User: The target is a ParE-like toxin domain-containing protein from a Poribacteria bacterium, possibly just one domain of it: MEHIPDEDFWEFAEKLPRKIQKRIPQKFELLRRHPRHPSLNFKKVGPRLWSIRITKGYRALALEKDDTFVWNWVGKHDEYMRRIP

The starting design is an 84-residue minibinder: SEKRALSYLIWKHAEKYWKESEDFLENFFEAYRYLKEAYEAVKAGKPPPPPPPFFSPEVLEALRKILKAILKDMERFLRALREA

Predicted complex (target, then binder):
């Protein structure tokens, strides 16, 4: 299983507070090594739509495509709730 | 597209450095912005811009290696497309 942040993801990430930005690579390294780690809360939240927890107030979303998760958004929990079914 | 390839190559080559360097991991977004800017300058035939002054020698060395690698990989990718 491969995890790829796309250009849209980085555009969203660039706008986040520095403290949150620093957590993103840490979470993706953990996701690569231990995808079932409880702190990630890596789960399906809709059809081909998956999420992880960056921090209490921040989430990231991916679309599942074959053997790959394409991460295309990261942002505040309020916006996350509006983006899931 | 070329933007998606660049983002992927930065991620791919940066991954080994952030495993080995907490300083690089902490500065990854600034490094990512710099690498995008440096790639575009070199593609346009210009020298890469000076890196931000707050990067440590460790981060600067990683950036040189990553930029060299992504230029090489991107040139091979683009050449393969032209020949197909």
């Amino acid at each position: 299983m491969e995890h790829i942040p796309d250009e849209d993801f980085w555009e969203f990430a660039e706008k986040l507070p520095r403290k949150i930005q620093k957590r993103i690579p840490q979470k993706f390294e953990l996701l690569r090594r231990h995808p079932r780690h409880p702190s990630l809360n890596f789960k399906k939240v809709g059809p081909r739509l998956w999420s992880i927890r960056i921090t209490k107030g921040y989430r990231a979303l991916a679309l599942e495509k074959d053997d790959t998760f394409v991460w295309n958004w990261v942002g505040k929990h309020d916006e996350y709730m509006r983006r899931i079914p | 597209s070329e933007k998606r390839a660049l983002s992927y190559l930065i991620w791919k080559h940066a991954e080994k450095y952030w495993k080995e360097s907490e300083d690089f991991l902490e500065n990854f977004f600034e490094a990512y912005r710099y690498l995008k800017e440096a790639y575009e300058a070199v593609k346009a035939g210009k020298p890469p811009p000076p890196p931000p002054p707050f990067f440590s020698p460790e981060v600067l060395e990683a950036l040189r290696k990553i930029l060299k690698a992504i230029l090489k990989d991107m040139e091979r990718f683009l050449r393969a497309l032209r020949e197909a």

How does it sit?

Model: Two binder helices meet a mostly helical surface. From helix 1, Y8, W11 and W18 lie against target residues including I4, W10 and P25. From helix 2, L25, F28 and F29 gather around the target's W10 and P25, with salt bridges nearby. All structures and outcomes here are computed, so experiments might disagree.

User: The binder's R4, in helix 1, forms a salt bridge with the target's D6. Any binding penalty from R4K?

Model: None is predicted, and no bonus either. K4 finds no lasting partner, which suggests the bridge is dispensable. The starting design remains the parent, the best design so far.

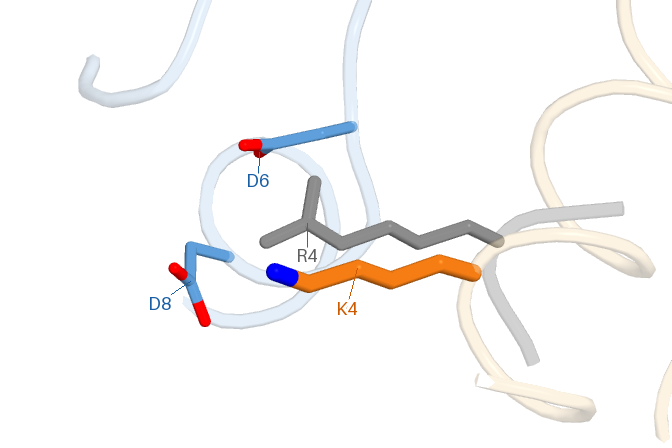
R4K near the target's D6 and D8, with the old side chain gray, the new one orange and target residues blue. Dashes in these pictures mark polar contacts in a single prediction; the text counts only contacts that most of the models share.

User: In helix 1, Y8 touches the target's I4, and K19 sits near the target's like-charged R32. Would Y8L+K19R outcompete the parent?

Model: Plausibly not; they look evenly matched in the predictions, so neither mutation is kept. L8 still covers I4. R19 meets the target's E29 and R32, and binder W18 gains a hydrogen bond to E29, but lingering repulsion may limit any benefit.

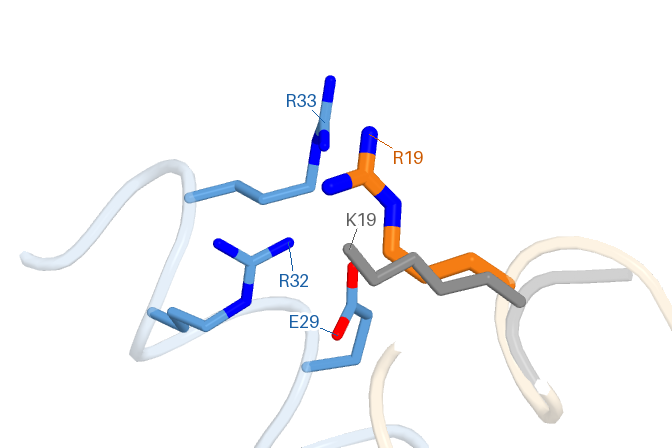
K19R with the target's E29, R32 and R33.

User: K3 in helix 1 grazes the target's E7, while L25 in helix 2 rests on its P25 and Q26. Does K3E+L25A bring about stronger binding?

Model: No, predicted binding weakens, and the mutant cannot be placed reliably. Alanine may leave a gap over P25, and glutamate may repel E7, but their effects cannot be separated.

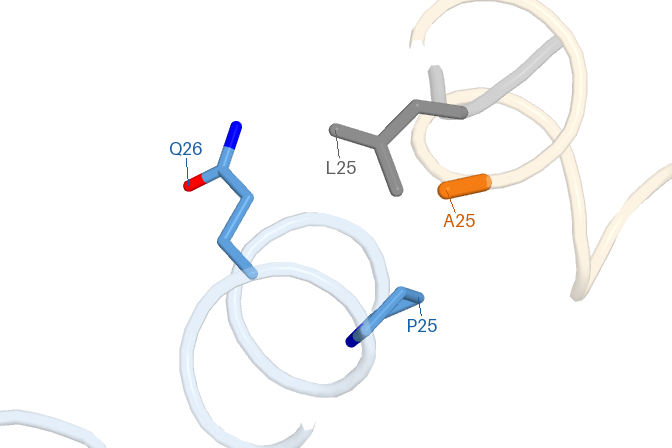
L25A with the target's P25 and Q26.

User: W18 in helix 1 leans on the target's P25. Is binding impaired by W18F?

Model: Not at all; it is predicted to improve, and this mutant becomes the parent. F18 keeps P25 and also meets the target's E29. The smaller ring probably fits better while still offering proline an aromatic face.

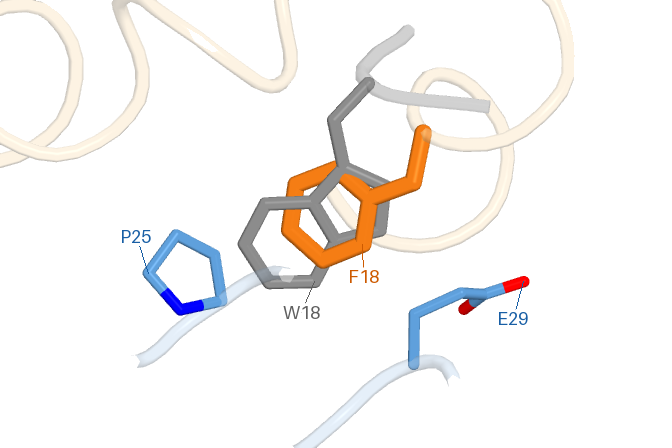
W18F with the target's P25 and E29.

User: S7 in helix 1 touches the target's E7 and hydrogen-bonds to it. Does S7D strengthen binding?

Model: No, modelled binding gets far weaker, with no dependable bound arrangement. Aspartate replaces a small hydrogen-bond donor with a negative charge, which E7 probably repels.

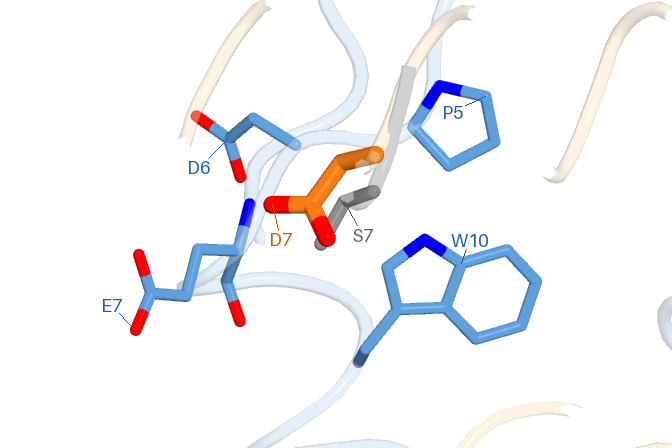
S7D with the target's P5, D6, E7 and W10.

User: The binder's F28, in helix 2, lies against the target's W10 and P25. If we swap in F28M, does the binder hold on any differently?

Model: Yes, it is expected to lose much of its hold, and its placement becomes uncertain. Methionine is hydrophobic too, but a flexible chain may be a poor substitute for a flat ring against tryptophan and proline.

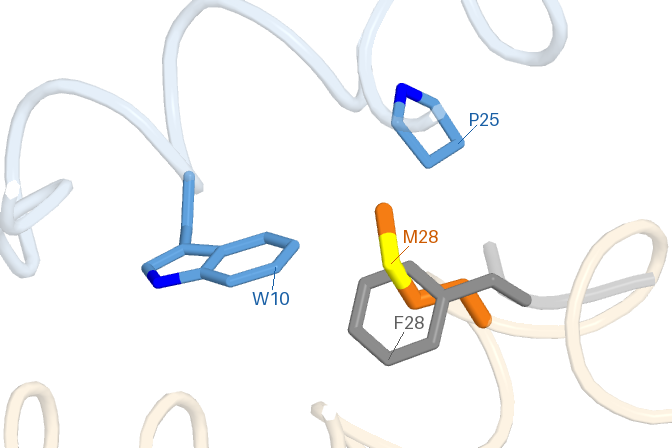
F28M with the target's W10 and P25.

User: The binder's F18 contacts the target's P25 and E29. Any binding penalty from F18H?

Model: Yes, a penalty is predicted, and no trustworthy pose emerges. Histidine keeps a ring but is smaller and more polar, so it probably covers P25 less well.

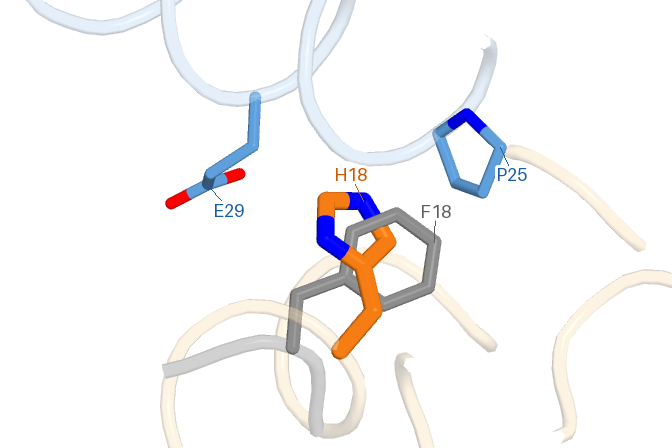
F18H, laid onto the parent's pose, with the target's P25 and E29.

User: In this parent, the binder's K19 is near the target's positive R33. Would the K19F mutant outcompete it?

Model: No, the predictions suggest it would lose. Its binding position is unresolved, so the contacts do not explain why removing an apparent repulsion hurts. Since arginine is tolerated alongside Y8L, the site may prefer a long, charged side chain.

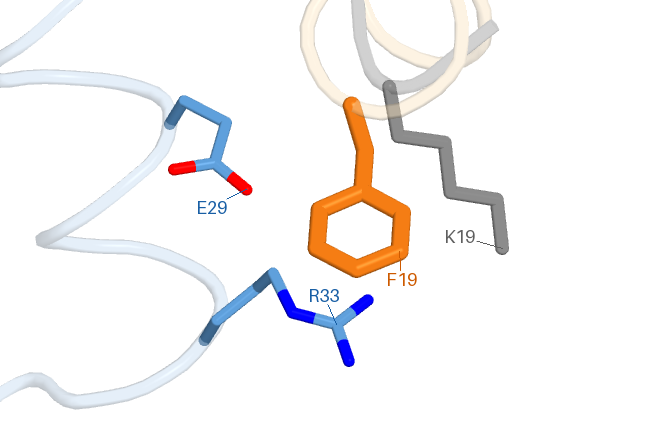
K19F with the target's E29 and R33.

User: The binder's L25 sits on the target's P25 and Q26. Does L25M bring about stronger binding than the parent's?

Model: Yes, stronger binding is predicted, and L25M is carried forward with W18F. M25 has the same partners, so the contacts alone give no reason. Its unbranched chain may mould more closely to them.

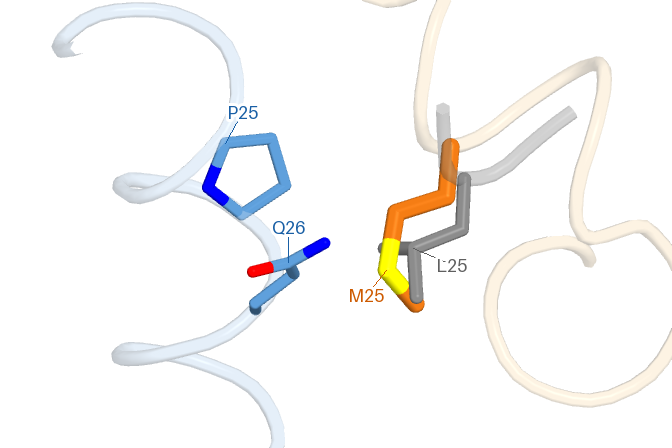
L25M with the target's P25 and Q26.

User: E30 in helix 2 makes a salt bridge with the target's R18. Is binding impaired by E30L?

Model: Yes, computed binding is impaired, so the parent keeps E30. L30 only brushes R18, apparently too little to repay the lost bridge. Elsewhere, binder E15 gains a salt bridge to target R32, while binder S7 loses its packing against target E7.

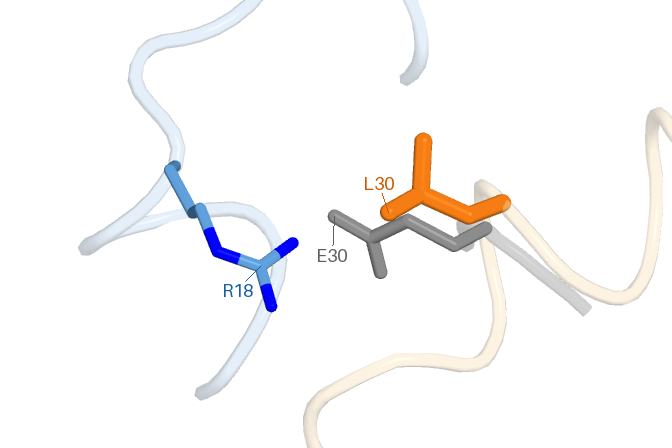
E30L with the target's R18.

User: E26 in helix 2 only skims the target's R18 and K22. Does E26L strengthen binding?

Model: No, predicted binding stays about the same, and the parent stands. L26 reaches the target's Q26, while the binder's F29 and R33 pick up the target's P25 and Q21, respectively. These gains may merely balance the loss of a negative charge near positive neighbours.

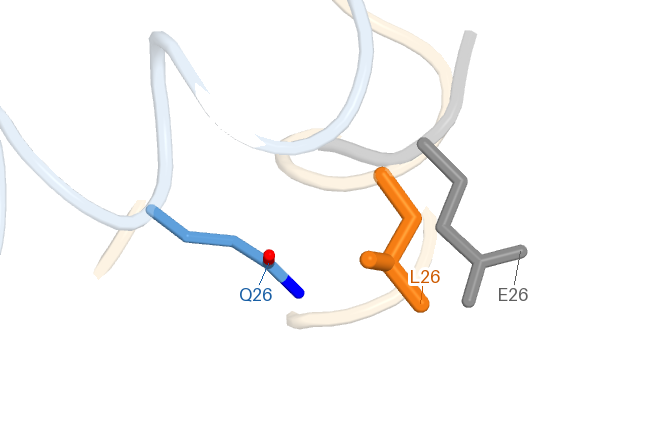
E26L with the target's Q26.

User: The binder's F28 still spans the target's W10 and P25. With F28I swapped in, does the binder hold on any differently?

Model: Yes, its modelled hold is far weaker, and it has no well-defined position. Branched isoleucine fares poorly just as methionine does, suggesting that this spot needs the ring's shape as well as its hydrophobicity.

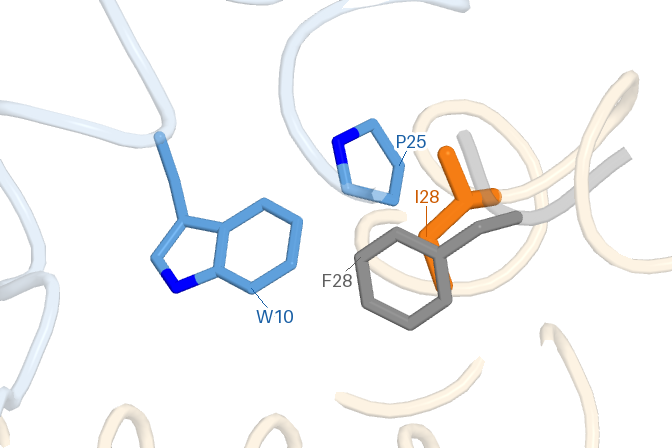
F28I with the target's W10 and P25.

User: Back at the binder's E26, in glancing contact with the target's R18 and K22, is there any penalty from E26W?

Model: Yes, a large one is predicted. W26 does lie against K22, so the contacts leave the loss unexplained. Given that leucine is tolerated, tryptophan's bulk is a likelier cause than the missing charge.

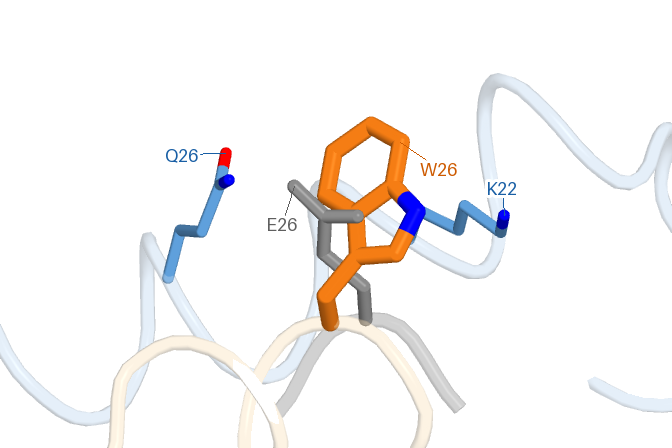
E26W with the target's K22 and Q26.

User: The binder's M25 covers the target's P25 and Q26. Would the M25Q mutant outcompete the parent?

Model: No, it is expected to lose by a wide margin, and its docking is uncertain. Glutamine is similar in length to methionine, but its polar amide probably suits the nonpolar proline ring poorly.

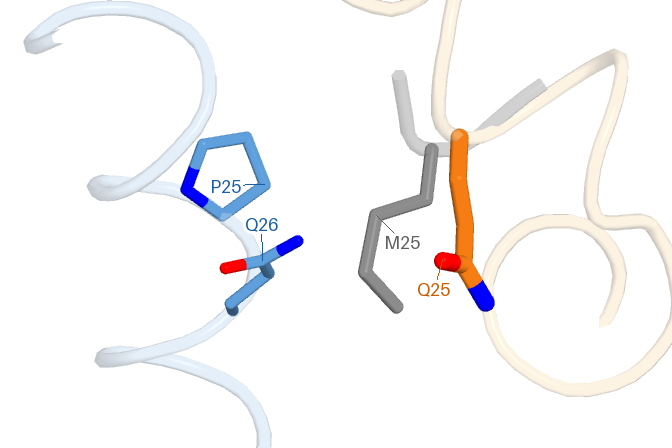
M25Q with the target's P25 and Q26.

User: W11 in helix 1 nestles among the target's P5, W10 and F28. Does W11S bring about stronger binding?

Model: No, computed binding weakens greatly, and no convincing complex appears. Small, polar serine probably leaves this broad hydrophobic patch unfilled.

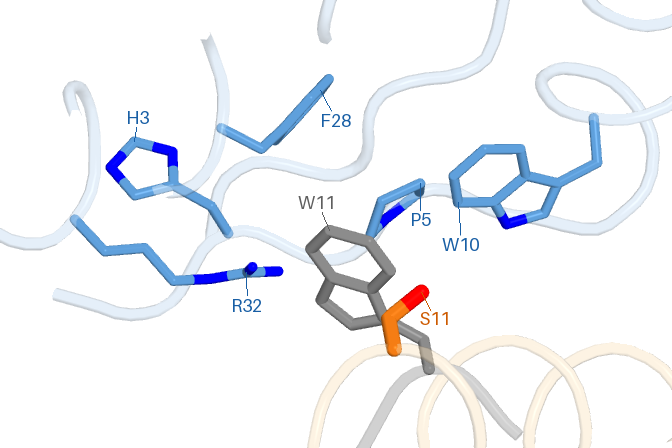
W11S with the target's H3, P5, W10, F28 and R32.

User: In helix 2, F29 touches the target's W10, A13, E14, Q21 and I24, and E30 pairs with its R18. Is binding impaired by F29N+E30Q?

Model: Yes, severely, according to the prediction, which leaves the new contacts uncertain. Asparagine gives up hydrophobic surface and glutamine gives up the salt bridge's charge, so either or both could be responsible.

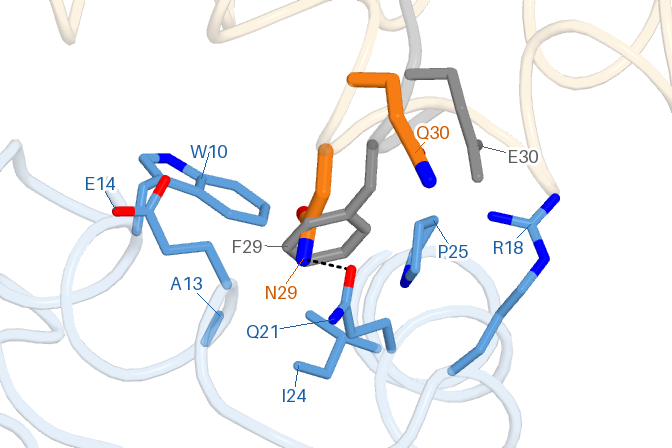
F29N+E30Q with the target's W10, A13, E14, R18, Q21, I24 and P25.

User: The binder's R4 now bridges to the target's D6 and D8, and binder F29 occupies that same patch around W10. Does R4K+F29V strengthen binding?

Model: Yes, predicted binding is far stronger, and both mutations enter the parent. V29 keeps the target's W10, A13, E14 and Q21 but lets go of I24. K4 just grazes the target's E7, whose backbone gains a hydrogen bond from binder S7. Compact valine may let the helices settle better. R4K alone is neutral in the starting design, which points toward F29V, though no mutant isolates it.

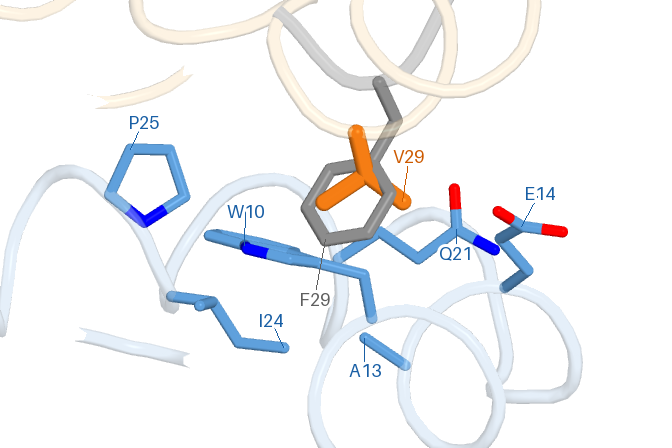
F29V with the target's W10, A13, E14, Q21, I24 and P25.

User: In this parent, E30 still forms its salt bridge with the target's R18. If we swap in E30L here, does the binder hold on any differently?

Model: Yes, it is predicted to hold on better, and the mutation is kept. L30 now lies against R18, presumably along arginine's hydrocarbon stem. In the earlier parent, the same mutation hardly reaches R18 and carries a penalty. The smaller neighbour at position 29 may be what lets leucine come close enough.

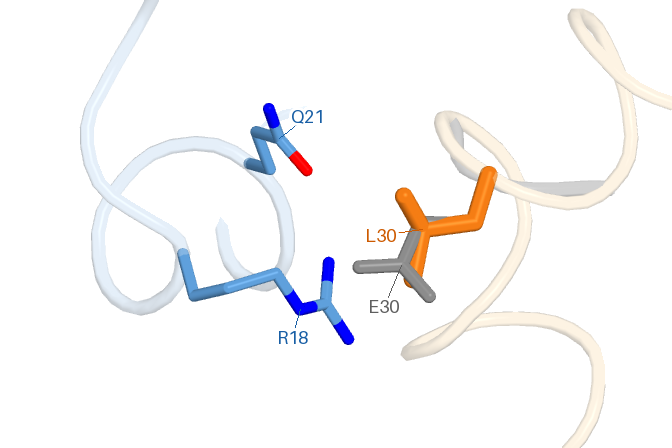
E30L with the target's R18 and Q21.

User: Which design is best overall?

Model: It is R4K+W18F+L25M+F29V+E30L, predicted to bind far better than the start, with a confidently modelled interface: SEKKALSYLIWKHAEKYFKESEDFMENFVLAYRYLKEAYEAVKAGKPPPPPPPFFSPEVLEALRKILKAILKDMERFLRALREA

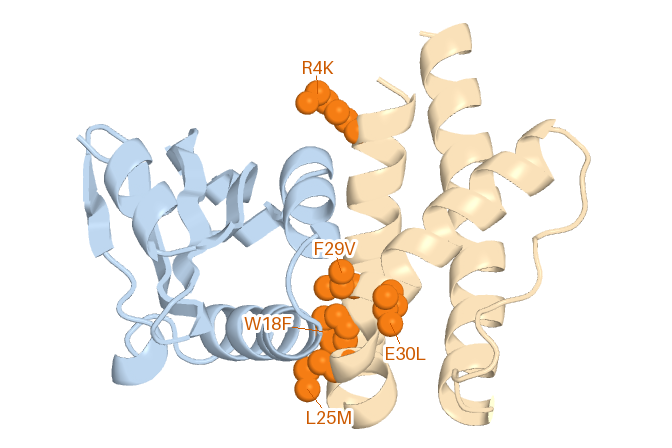
The final complex, with the target pale blue, the binder pale orange and side chains that differ from the start as orange spheres.

User: What does this target want from a binder?

Model: The predictions favor a closely fitted hydrophobic face over the target's W10 and P25. On the binder, that means tryptophan at 11, phenylalanine at 18 and 28, methionine at 25 and probably compact valine at 29. Around this core, they favor serine at 7 to hydrogen-bond with the target's E7, and lysine or perhaps arginine at 19. Leucine at 30 suits the target's R18 once R4K+F29V is present; without that pair, glutamate does better. Binder positions 4, 8 and 26 appear to allow some variation.

They argue against a negative charge at 7, small or polar replacements in the core, nonaromatic substitutes at 28, phenylalanine at 19 and tryptophan at 26.